Our target is a bacterial nucleotidyltransferase domain protein, or possibly a single domain of it. The site is a largely hydrophobic helix face, together with the strands and loops beside it.

Here is the target: MNNIIQQTQETICTYFYTRPVARVWLFGSVARGESEPGDIDLLLELDKGVSLFDFTRFKLELEAVLNKKVDLVSSNGVSPHIKPFIDQDKQLIYERETGR

And here is our starting design, a 74-residue minibinder: MREKIEAVVNRYWNEYQELPEGGYERGRLLVSVAEAVLKAEKAGEDPAAAPLKALYSTHLAKVRKEAEEVIAAA

Folding the sequences together gives this model.
């Protein structure tokens, strides 16, 4: 297993630990183990009340920390056309503990 | 009146997320508007102008019209 991929996942987990996000899945080419130069694709299950600007800030801050393009998708906004492809590939990488 | 424009944009983003077919694409366009605002703030530019400039480059006519009405009423 590539140590850089594990460090990327740990960075993502650390980032979301303090934020109003219940779950994060990795999907797309990185989740399938393909080329590293691709975007990092994340599916987020957002808490109630997360604003567009909070969500957009997550994207920009993650891009700065990871020094890679990050594409964030809200689980509520997934179209039926792409949902099967995300569900096929997705790997849960962060889940907030109950009670937090 | 950046806060009023952001409230309009955020309201439409929440509504679009509940629409199965239109929420994804329209939501992405609204994310691009929010990026423009956040980048303008970081650069020390006037963030009130950034939402309108970004909205003119999208196909979200209802959002743009309502944002213009908010500015005109101020």
């Amino acid at each position: 297993m590539n140590n850089i991929i594990q460090q990327t996942q740990e960075t993502i987990c650390t980032y979301f630990y303090t934020r109003p996000v219940a779950r994060v899945w990795l999907f797309g080419s990185v989740a399938r183990g393909e080329s590293e130069p691709g975007d990092i694709d994340l599916l987020l299950e957002l808490d109630k009340g997360v604003s567009l600007f909070d969500f957009t800030r997550f994207k920009l801050e993650l891009e700065a920390v990871l020094n890679k393009k990050v594409d964030l998708v809200s689980s509520n906004g997934v179209s039926p056309h792409i949902k099967p492809f995300i569900d096929q590939d997705k790997q849960l990488i962060y889940e907030r503990e109950t009670g937090r | 009146m950046r806060e009023k424009i952001e409230a309009v944009v955020n309201r439409y983003w929440n509504e679009y997320q509940e629409l199965p077919e239109g929420g994804y694409e329209r939501g992405r366009l609204l994310v691009s508007v929010a990026e423009a605002v956040l980048k303008a703030e970081k650069a020390g530019e006037d963030p009130a102008a950034a939402p309108l400039k970004a909205l003119y480059s999208t196909h979200l006519a209802k959002v743009r019209k309502e944002a213009e009405e908010v500015i005109a009423a101020a």

On the target helix, L52, F53, F55, T56 and L60 offer a surface to pack against. Nearby, target S74 offers a hydroxyl, and V73 and I82 form a smaller hydrophobic patch. The binder meets all this with its first two helices.

Every structure and outcome you'll see is computed, and none has been checked by experiment. In each trial we compare a variant with the parent, the best design up to that point.

## Trial 1: E6→V + L38→G

Once E6→V + L38→G is introduced, the design is predicted to bind far more weakly. In the parent, E6 on helix 1 rests against target F53, and L38 on helix 2 nestles among target F53, T56, R57 and L60. The variant can't be placed reliably. Glycine removes the whole leucine side chain and favors helices poorly, so it's a plausible culprit, though the mutations aren't separated.

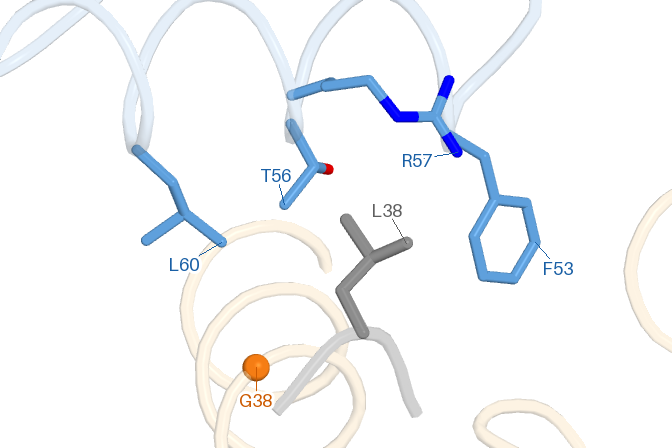
L38→G laid onto the parent's pose beside target F53, T56, R57 and L60, with the old side chain gray, the new residue orange and the target blue. Each close-up shows one of several predicted models, with close polar atoms joined by dashes; the discussion ignores those that don't recur across predictions.

## Trial 2: A34→W

The A34→W variant shows greatly reduced predicted binding. The parent's A34, on helix 2, tucks its methyl group against target L52, F53 and T56. With tryptophan, no convincing complex emerges, probably because the rings have nowhere to go.

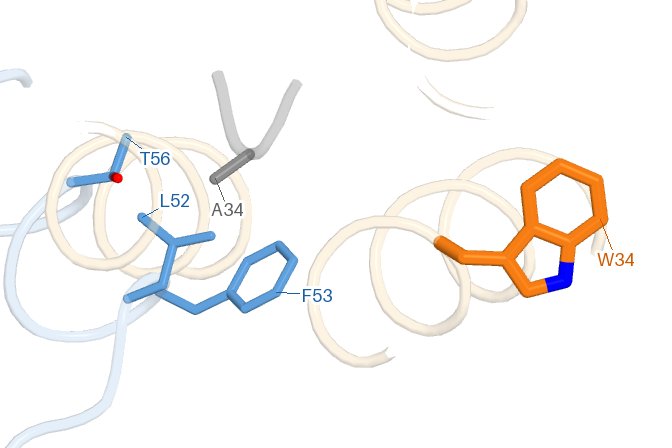
A34→W laid onto the parent's pose, with target L52, F53 and T56.

## Trial 3: Q17→E + Y24→F

Modelled binding after Q17→E + Y24→F is much weaker. The parent's Q17 hydrogen-bonds to target S74, while Y24 lies against target V73 and I82. Glutamate swaps the amide's donor for a negative charge, and phenylalanine drops the hydroxyl. Without a trustworthy structure, we can't tell which matters.

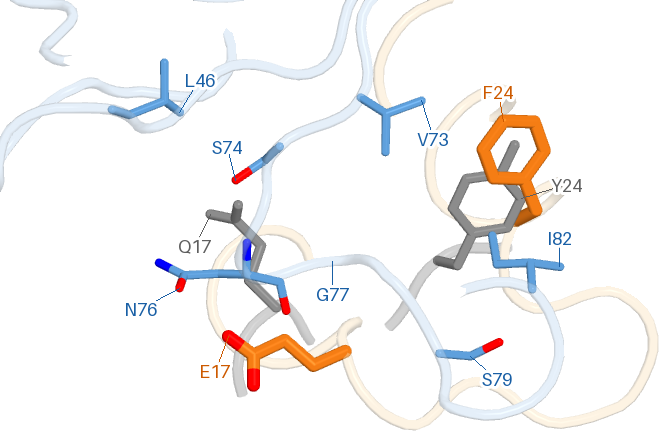
Q17→E + Y24→F near target V73, S74, N76 and I82.

## Trial 4: Q17→N + K39→I

Under Q17→N + K39→I, predicted affinity falls sharply. Asparagine keeps the amide of binder Q17 but is a carbon shorter, so it may not reach target S74. Binder K39, on helix 2, only grazes target L60. The variant's placement is uncertain, and either mutation could contribute.

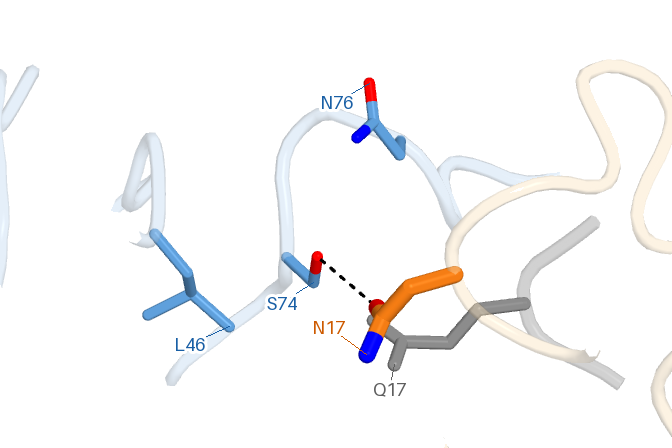
Q17→N with target L46, S74 and N76.

## Trial 5: E21→N + A34→Y

So, E21→N + A34→Y versus the parent: the variant is expected to bind far more weakly. Binder E21 sits in a loop, just brushing target P80 and H81. We have no dependable new contacts, but tyrosine at binder position 34 suggests the same crowding as tryptophan.

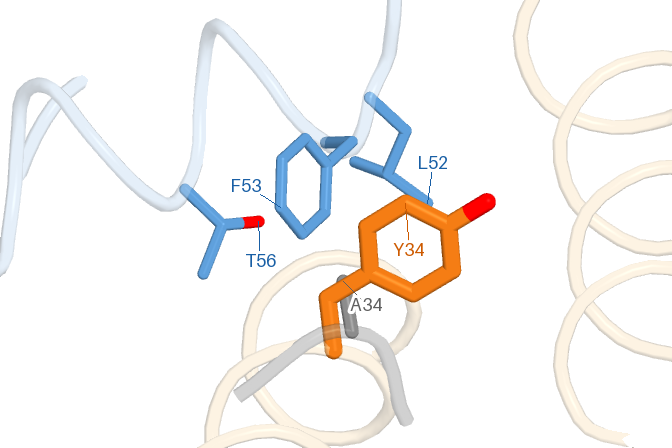
A34→Y with target L52, F53 and T56.

## Trial 6: E6→R + V31→Y

Once E6→R + V31→Y goes in, we get a much weaker predicted binder. Arginine reverses a charge beside target F53. Tyrosine replaces a compact helix 2 valine that fits against target L52 and F55. The ring may be too bulky, but no clear binding arrangement emerges to tell us.

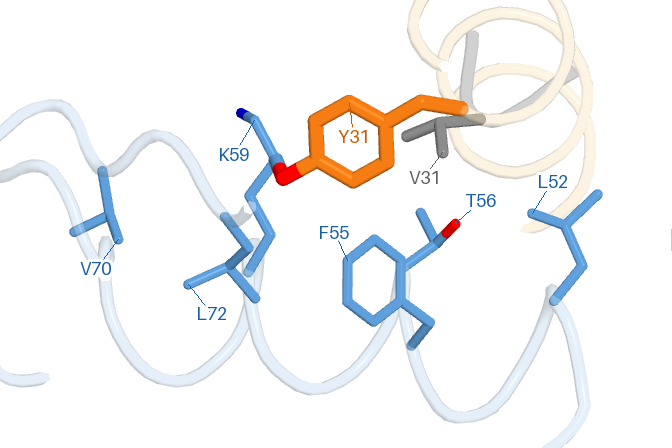
V31→Y with target L52, F55, T56 and K59.

## Trial 7: L38→V + K39→Y

The L38→V + K39→Y variant shows a large drop in computed binding. Valine is still hydrophobic, but may be too short to span target F53 to L60 as leucine does. Tyrosine meanwhile adds bulk near target L60. The complex is poorly defined, so both explanations remain open.

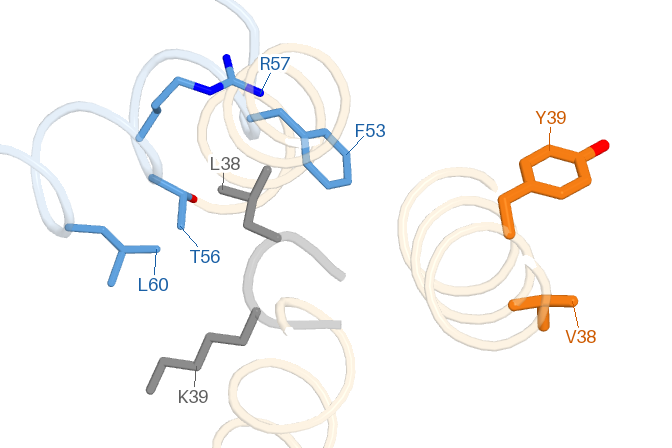
L38→V + K39→Y laid onto the parent's pose, with target F53, T56, R57 and L60.

## Trial 8: Q17→Y + A34→V

Predicted binding after Q17→Y + A34→V is far weaker. The amide that bonds to target S74 becomes a large ring, and the methyl facing target L52, F53 and T56 becomes a branched side chain. Even valine might overfill that space, but it isn't tested alone, and the variant finds no reliable fit.

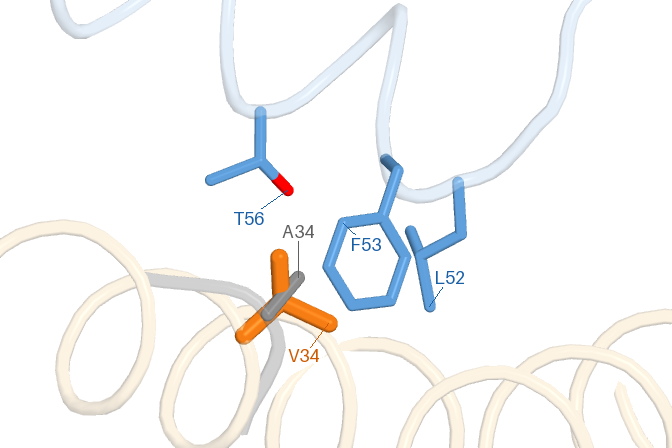
A34→V with target L52, F53 and T56.

## Trial 9: E6→M

Under E6→M, computed affinity goes down steeply. Binder E6 leans on target F53, and methionine ordinarily suits an aromatic neighbor. Yet the variant can't be positioned with confidence, and the parent's contacts don't explain why. Our parent is still the starting design.

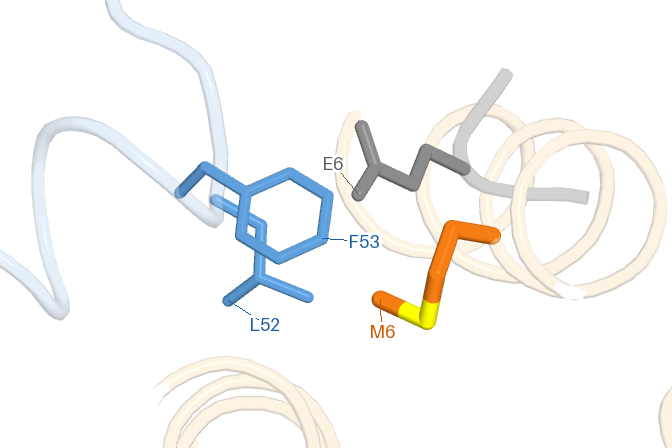
E6→M with target L52 and F53.

## Trial 10: V9→L + N14→Q

So, V9→L + N14→Q versus the parent: the variant is predicted to bind tighter. On helix 1, V9 only skims target L52, and N14 hardly reaches target V50. Each mutation adds a carbon. Now L9 packs against target F53 and Q14 hydrogen-bonds to the backbone of target V50, although binder E35 loses its packing against target K59. Extra reach plausibly helps at either position or both. This variant becomes the parent.

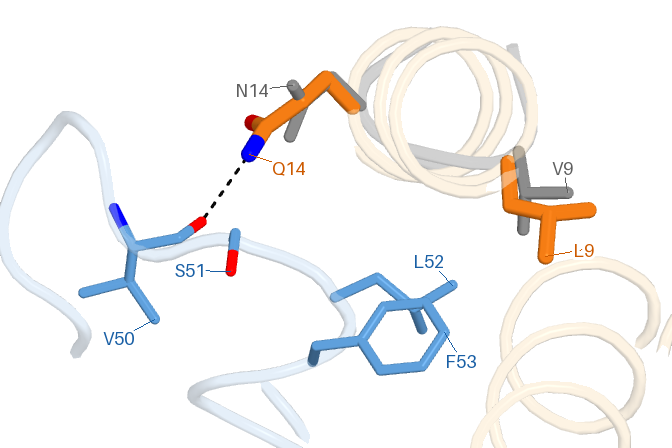
V9→L + N14→Q with target V50, S51, L52 and F53.

## Trial 11: V31→F

Once V31→F is introduced, the modelled binder becomes far weaker. Valine contacts target L52 and F55. Phenylalanine keeps F55 but leaves L52, reaching toward target T56 and K59. Reaching farther doesn't guarantee a better fit: together with the earlier tyrosine, this suggests a ring is too large here.

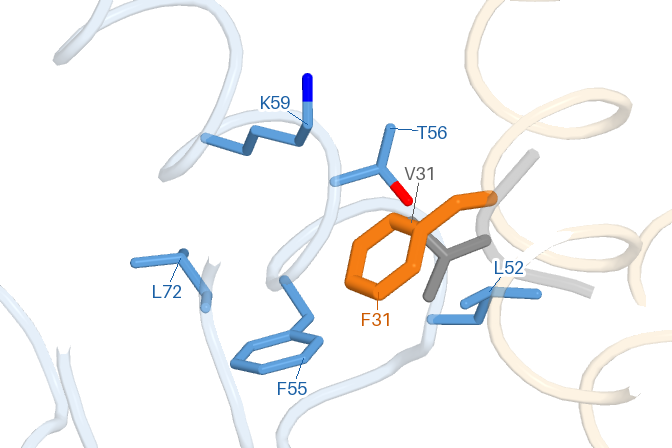
V31→F with target L52, F55, T56 and K59.

## Trial 12: E21→I + L30→M

The E21→I + L30→M variant shows much poorer predicted binding. In the parent, L30 on helix 2 sits against target L52, and E21 lightly touches target P80. Flexible methionine might pack less snugly, or isoleucine might disturb the binder's loop. There is no credible complex to decide between them.

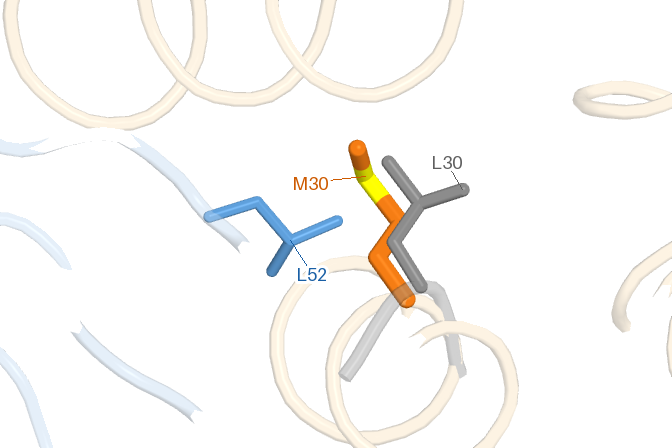
L30→M with target L52.

## Trial 13: P51→A

Predicted binding after P51→A is stronger. This binder position is on helix 3, and neither residue makes lasting contact with the target. Elsewhere, binder N10 gains packing against target L52, while Y24 loses it against target S79. Alanine restores the backbone NH that proline lacks, so the benefit may come indirectly, through a steadier helix. We carry this mutation forward.

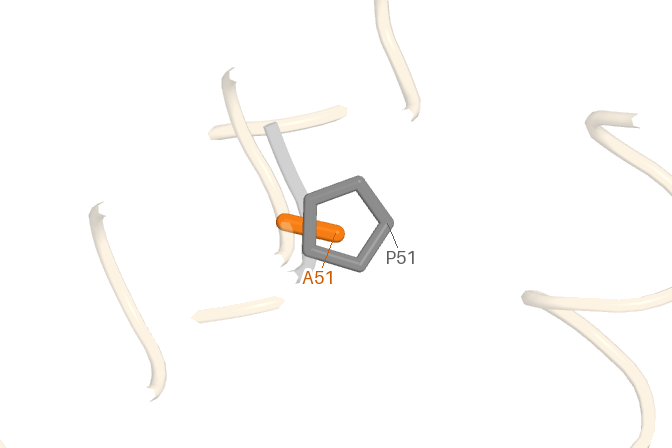
P51→A on the binder, with no target residue close enough to draw.

## Trial 14: Y24→I + V31→N

Under Y24→I + V31→N, expected affinity goes down. Isoleucine gives up tyrosine's hold on target V73 and I82, touching target G77 and S79 instead. The parent's V31 now meets target L52, F55 and T56; asparagine loses T56 and sets a polar amide against the hydrophobic pair. Binder N10 also stops packing against target L52, while E21 picks up target P80. Poorer hydrophobic matching at either mutated position could explain the loss.

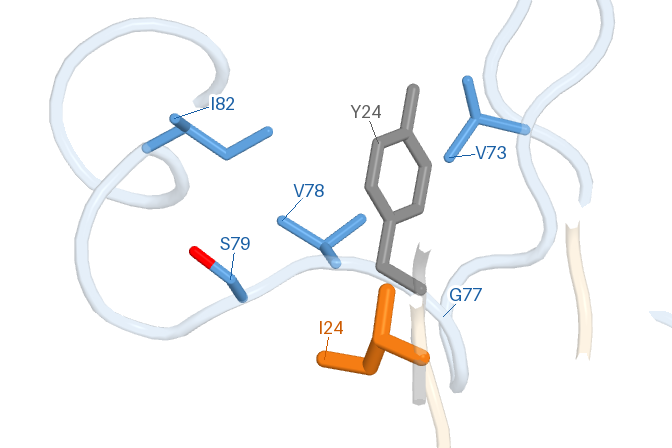
Y24→I with target V73, G77, S79 and I82.

## Trial 15: N10→T

So, N10→T versus the parent: they are predicted to bind about equally. Threonine keeps this helix 1 position's contact with target S51 and its hydrogen bond to the L52 backbone, but no longer packs against L52. Binder Q14, V31 and L38 lose interactions with target V50, L52 and F53, respectively. Binder E6 gains packing and a hydrogen bond with target S51, though it nears the like-charged target D54. The changes seem to balance, and we keep the parent.

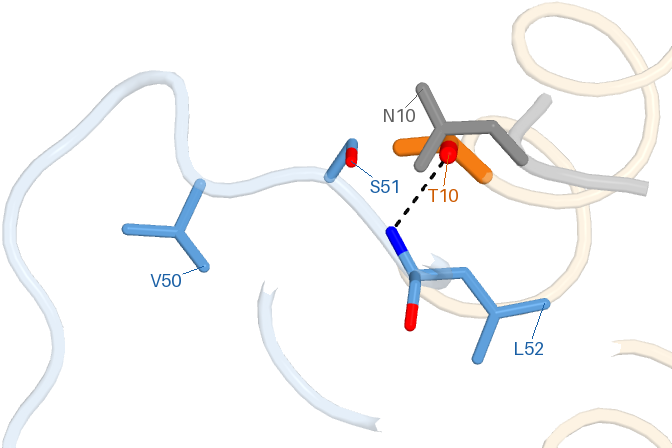
N10→T with target V50, S51 and L52.

## Trial 16: W13→F + E35→I

Once W13→F + E35→I is introduced, the predicted binder is neither clearly tighter nor weaker. On helix 1, phenylalanine covers target S51, L52 and F55, as tryptophan does. On helix 2, isoleucine keeps contact with target L60 and sheds both a salt bridge to target K59 and a likely repulsion from target E63, which may cancel. Other contacts shift too: binder G23 and Y24 gain hydrogen bonds to target G77 and D71, while Y24 leaves target I82. The parent stays.

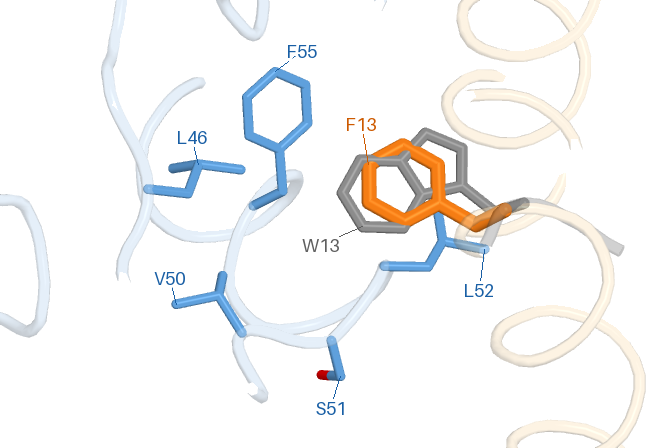
W13→F with target S51, L52 and F55.

## Trial 17: E6→V + A67→V

The E6→V + A67→V variant shows improved predicted binding. Binder V6 keeps the contact with target F53, now with a nonpolar side chain. Position 67, on the binder's helix 4, has no persistent target contact either way. Binder Q17 gains packing against target N76, and V31 loses target L52.

Given methionine's result at position 6, hydrophobicity alone is no explanation, and we can't divide the credit. Valine's acceptance does point toward L38→G as the trouble in trial 1, although the parent differs. Both mutations go forward.

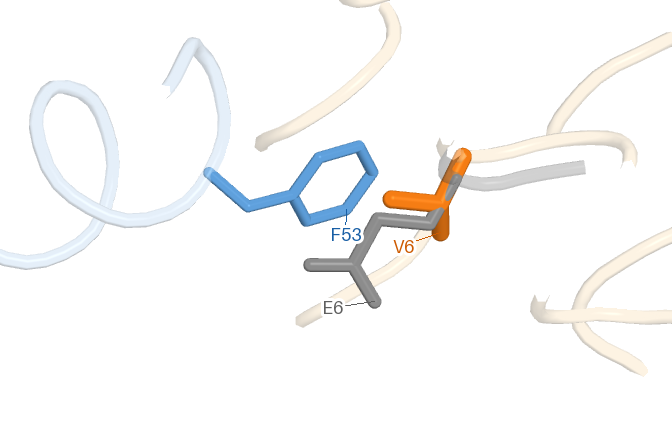
E6→V with target F53.

## Trial 18: W13→V + Y24→F

Computed binding after W13→V + Y24→F is far weaker. Valine retains target L52 but loses tryptophan's contacts with target S51 and F55. Along the same helix, N10 stops packing against target S51, and Q14 and Q17 lose their hydrogen bonds to target V50 and S74. Binder F24 still meets target V73 and I82. That suggests a ring at position 13 helps seat helix 1, but Y24→F appears only in much weaker predicted binders, so we can't clear it.

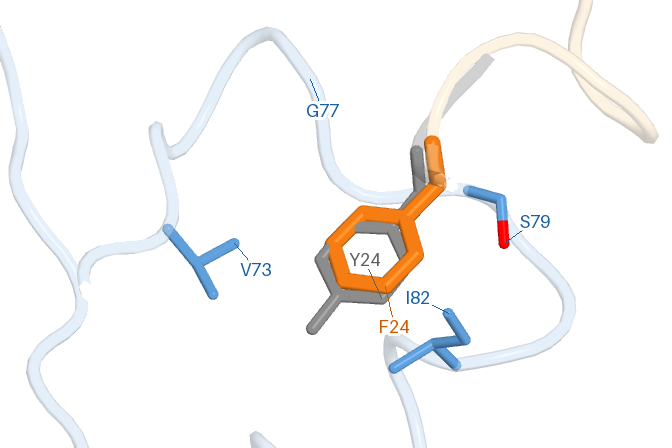
Y24→F with target V73, G77, S79 and I82.

## What this target wants

The best design is the one from trial 17. It carries E6→V + V9→L + N14→Q + P51→A + A67→V and is predicted to bind far better than the start.

Here is its sequence: MREKIVAVLNRYWQEYQELPEGGYERGRLLVSVAEAVLKAEKAGEDPAAAALKALYSTHLAKVRKEVEEVIAAA

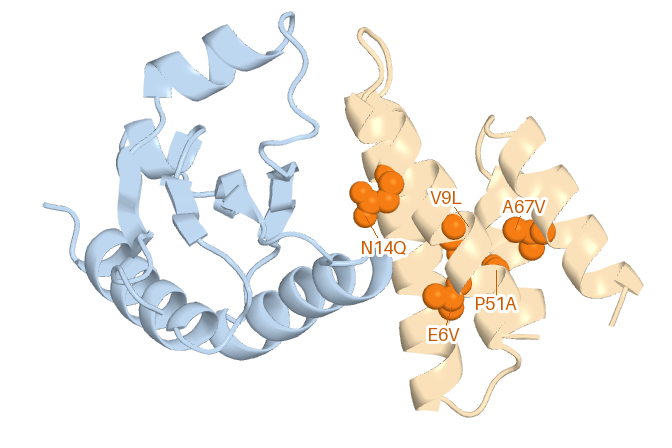
The whole final complex, with the target pale blue, the binder pale orange and side chains that differ from the start as orange spheres.

The predictions favor a closely fitted hydrophobic face on binder helix 2. That means a tiny alanine at 34 against target L52, F53 and T56, a compact valine at 31 against target F55, and a leucine at 38 reaching from target F53 to L60. Binder L30 covers target L52, while V37 joins V6 and L9 from helix 1 around target F53. At binder position 13, they favor an aromatic ring, with phenylalanine apparently able to stand in for tryptophan.

Around that core, they favor neutral hydrogen-bonding side chains: asparagine or threonine at 10 for the target's L52 backbone, and glutamines at 14 and 17 for its V50 backbone and S74. The best design also keeps Y24 on target V73 and I82. Binder R28 and E35 form salt bridges with target D71 and K59, though the first is untested and the second appears replaceable. Away from the interface, alanine is preferred to proline at binder position 51.

As for what to avoid, the predictions argue most directly against large rings at binder positions 31 and 34, and methionine at 6. More tentatively, since these changes come in pairs, they disfavor shortening L38, replacing Q17 or Y24, and removing the ring at 13.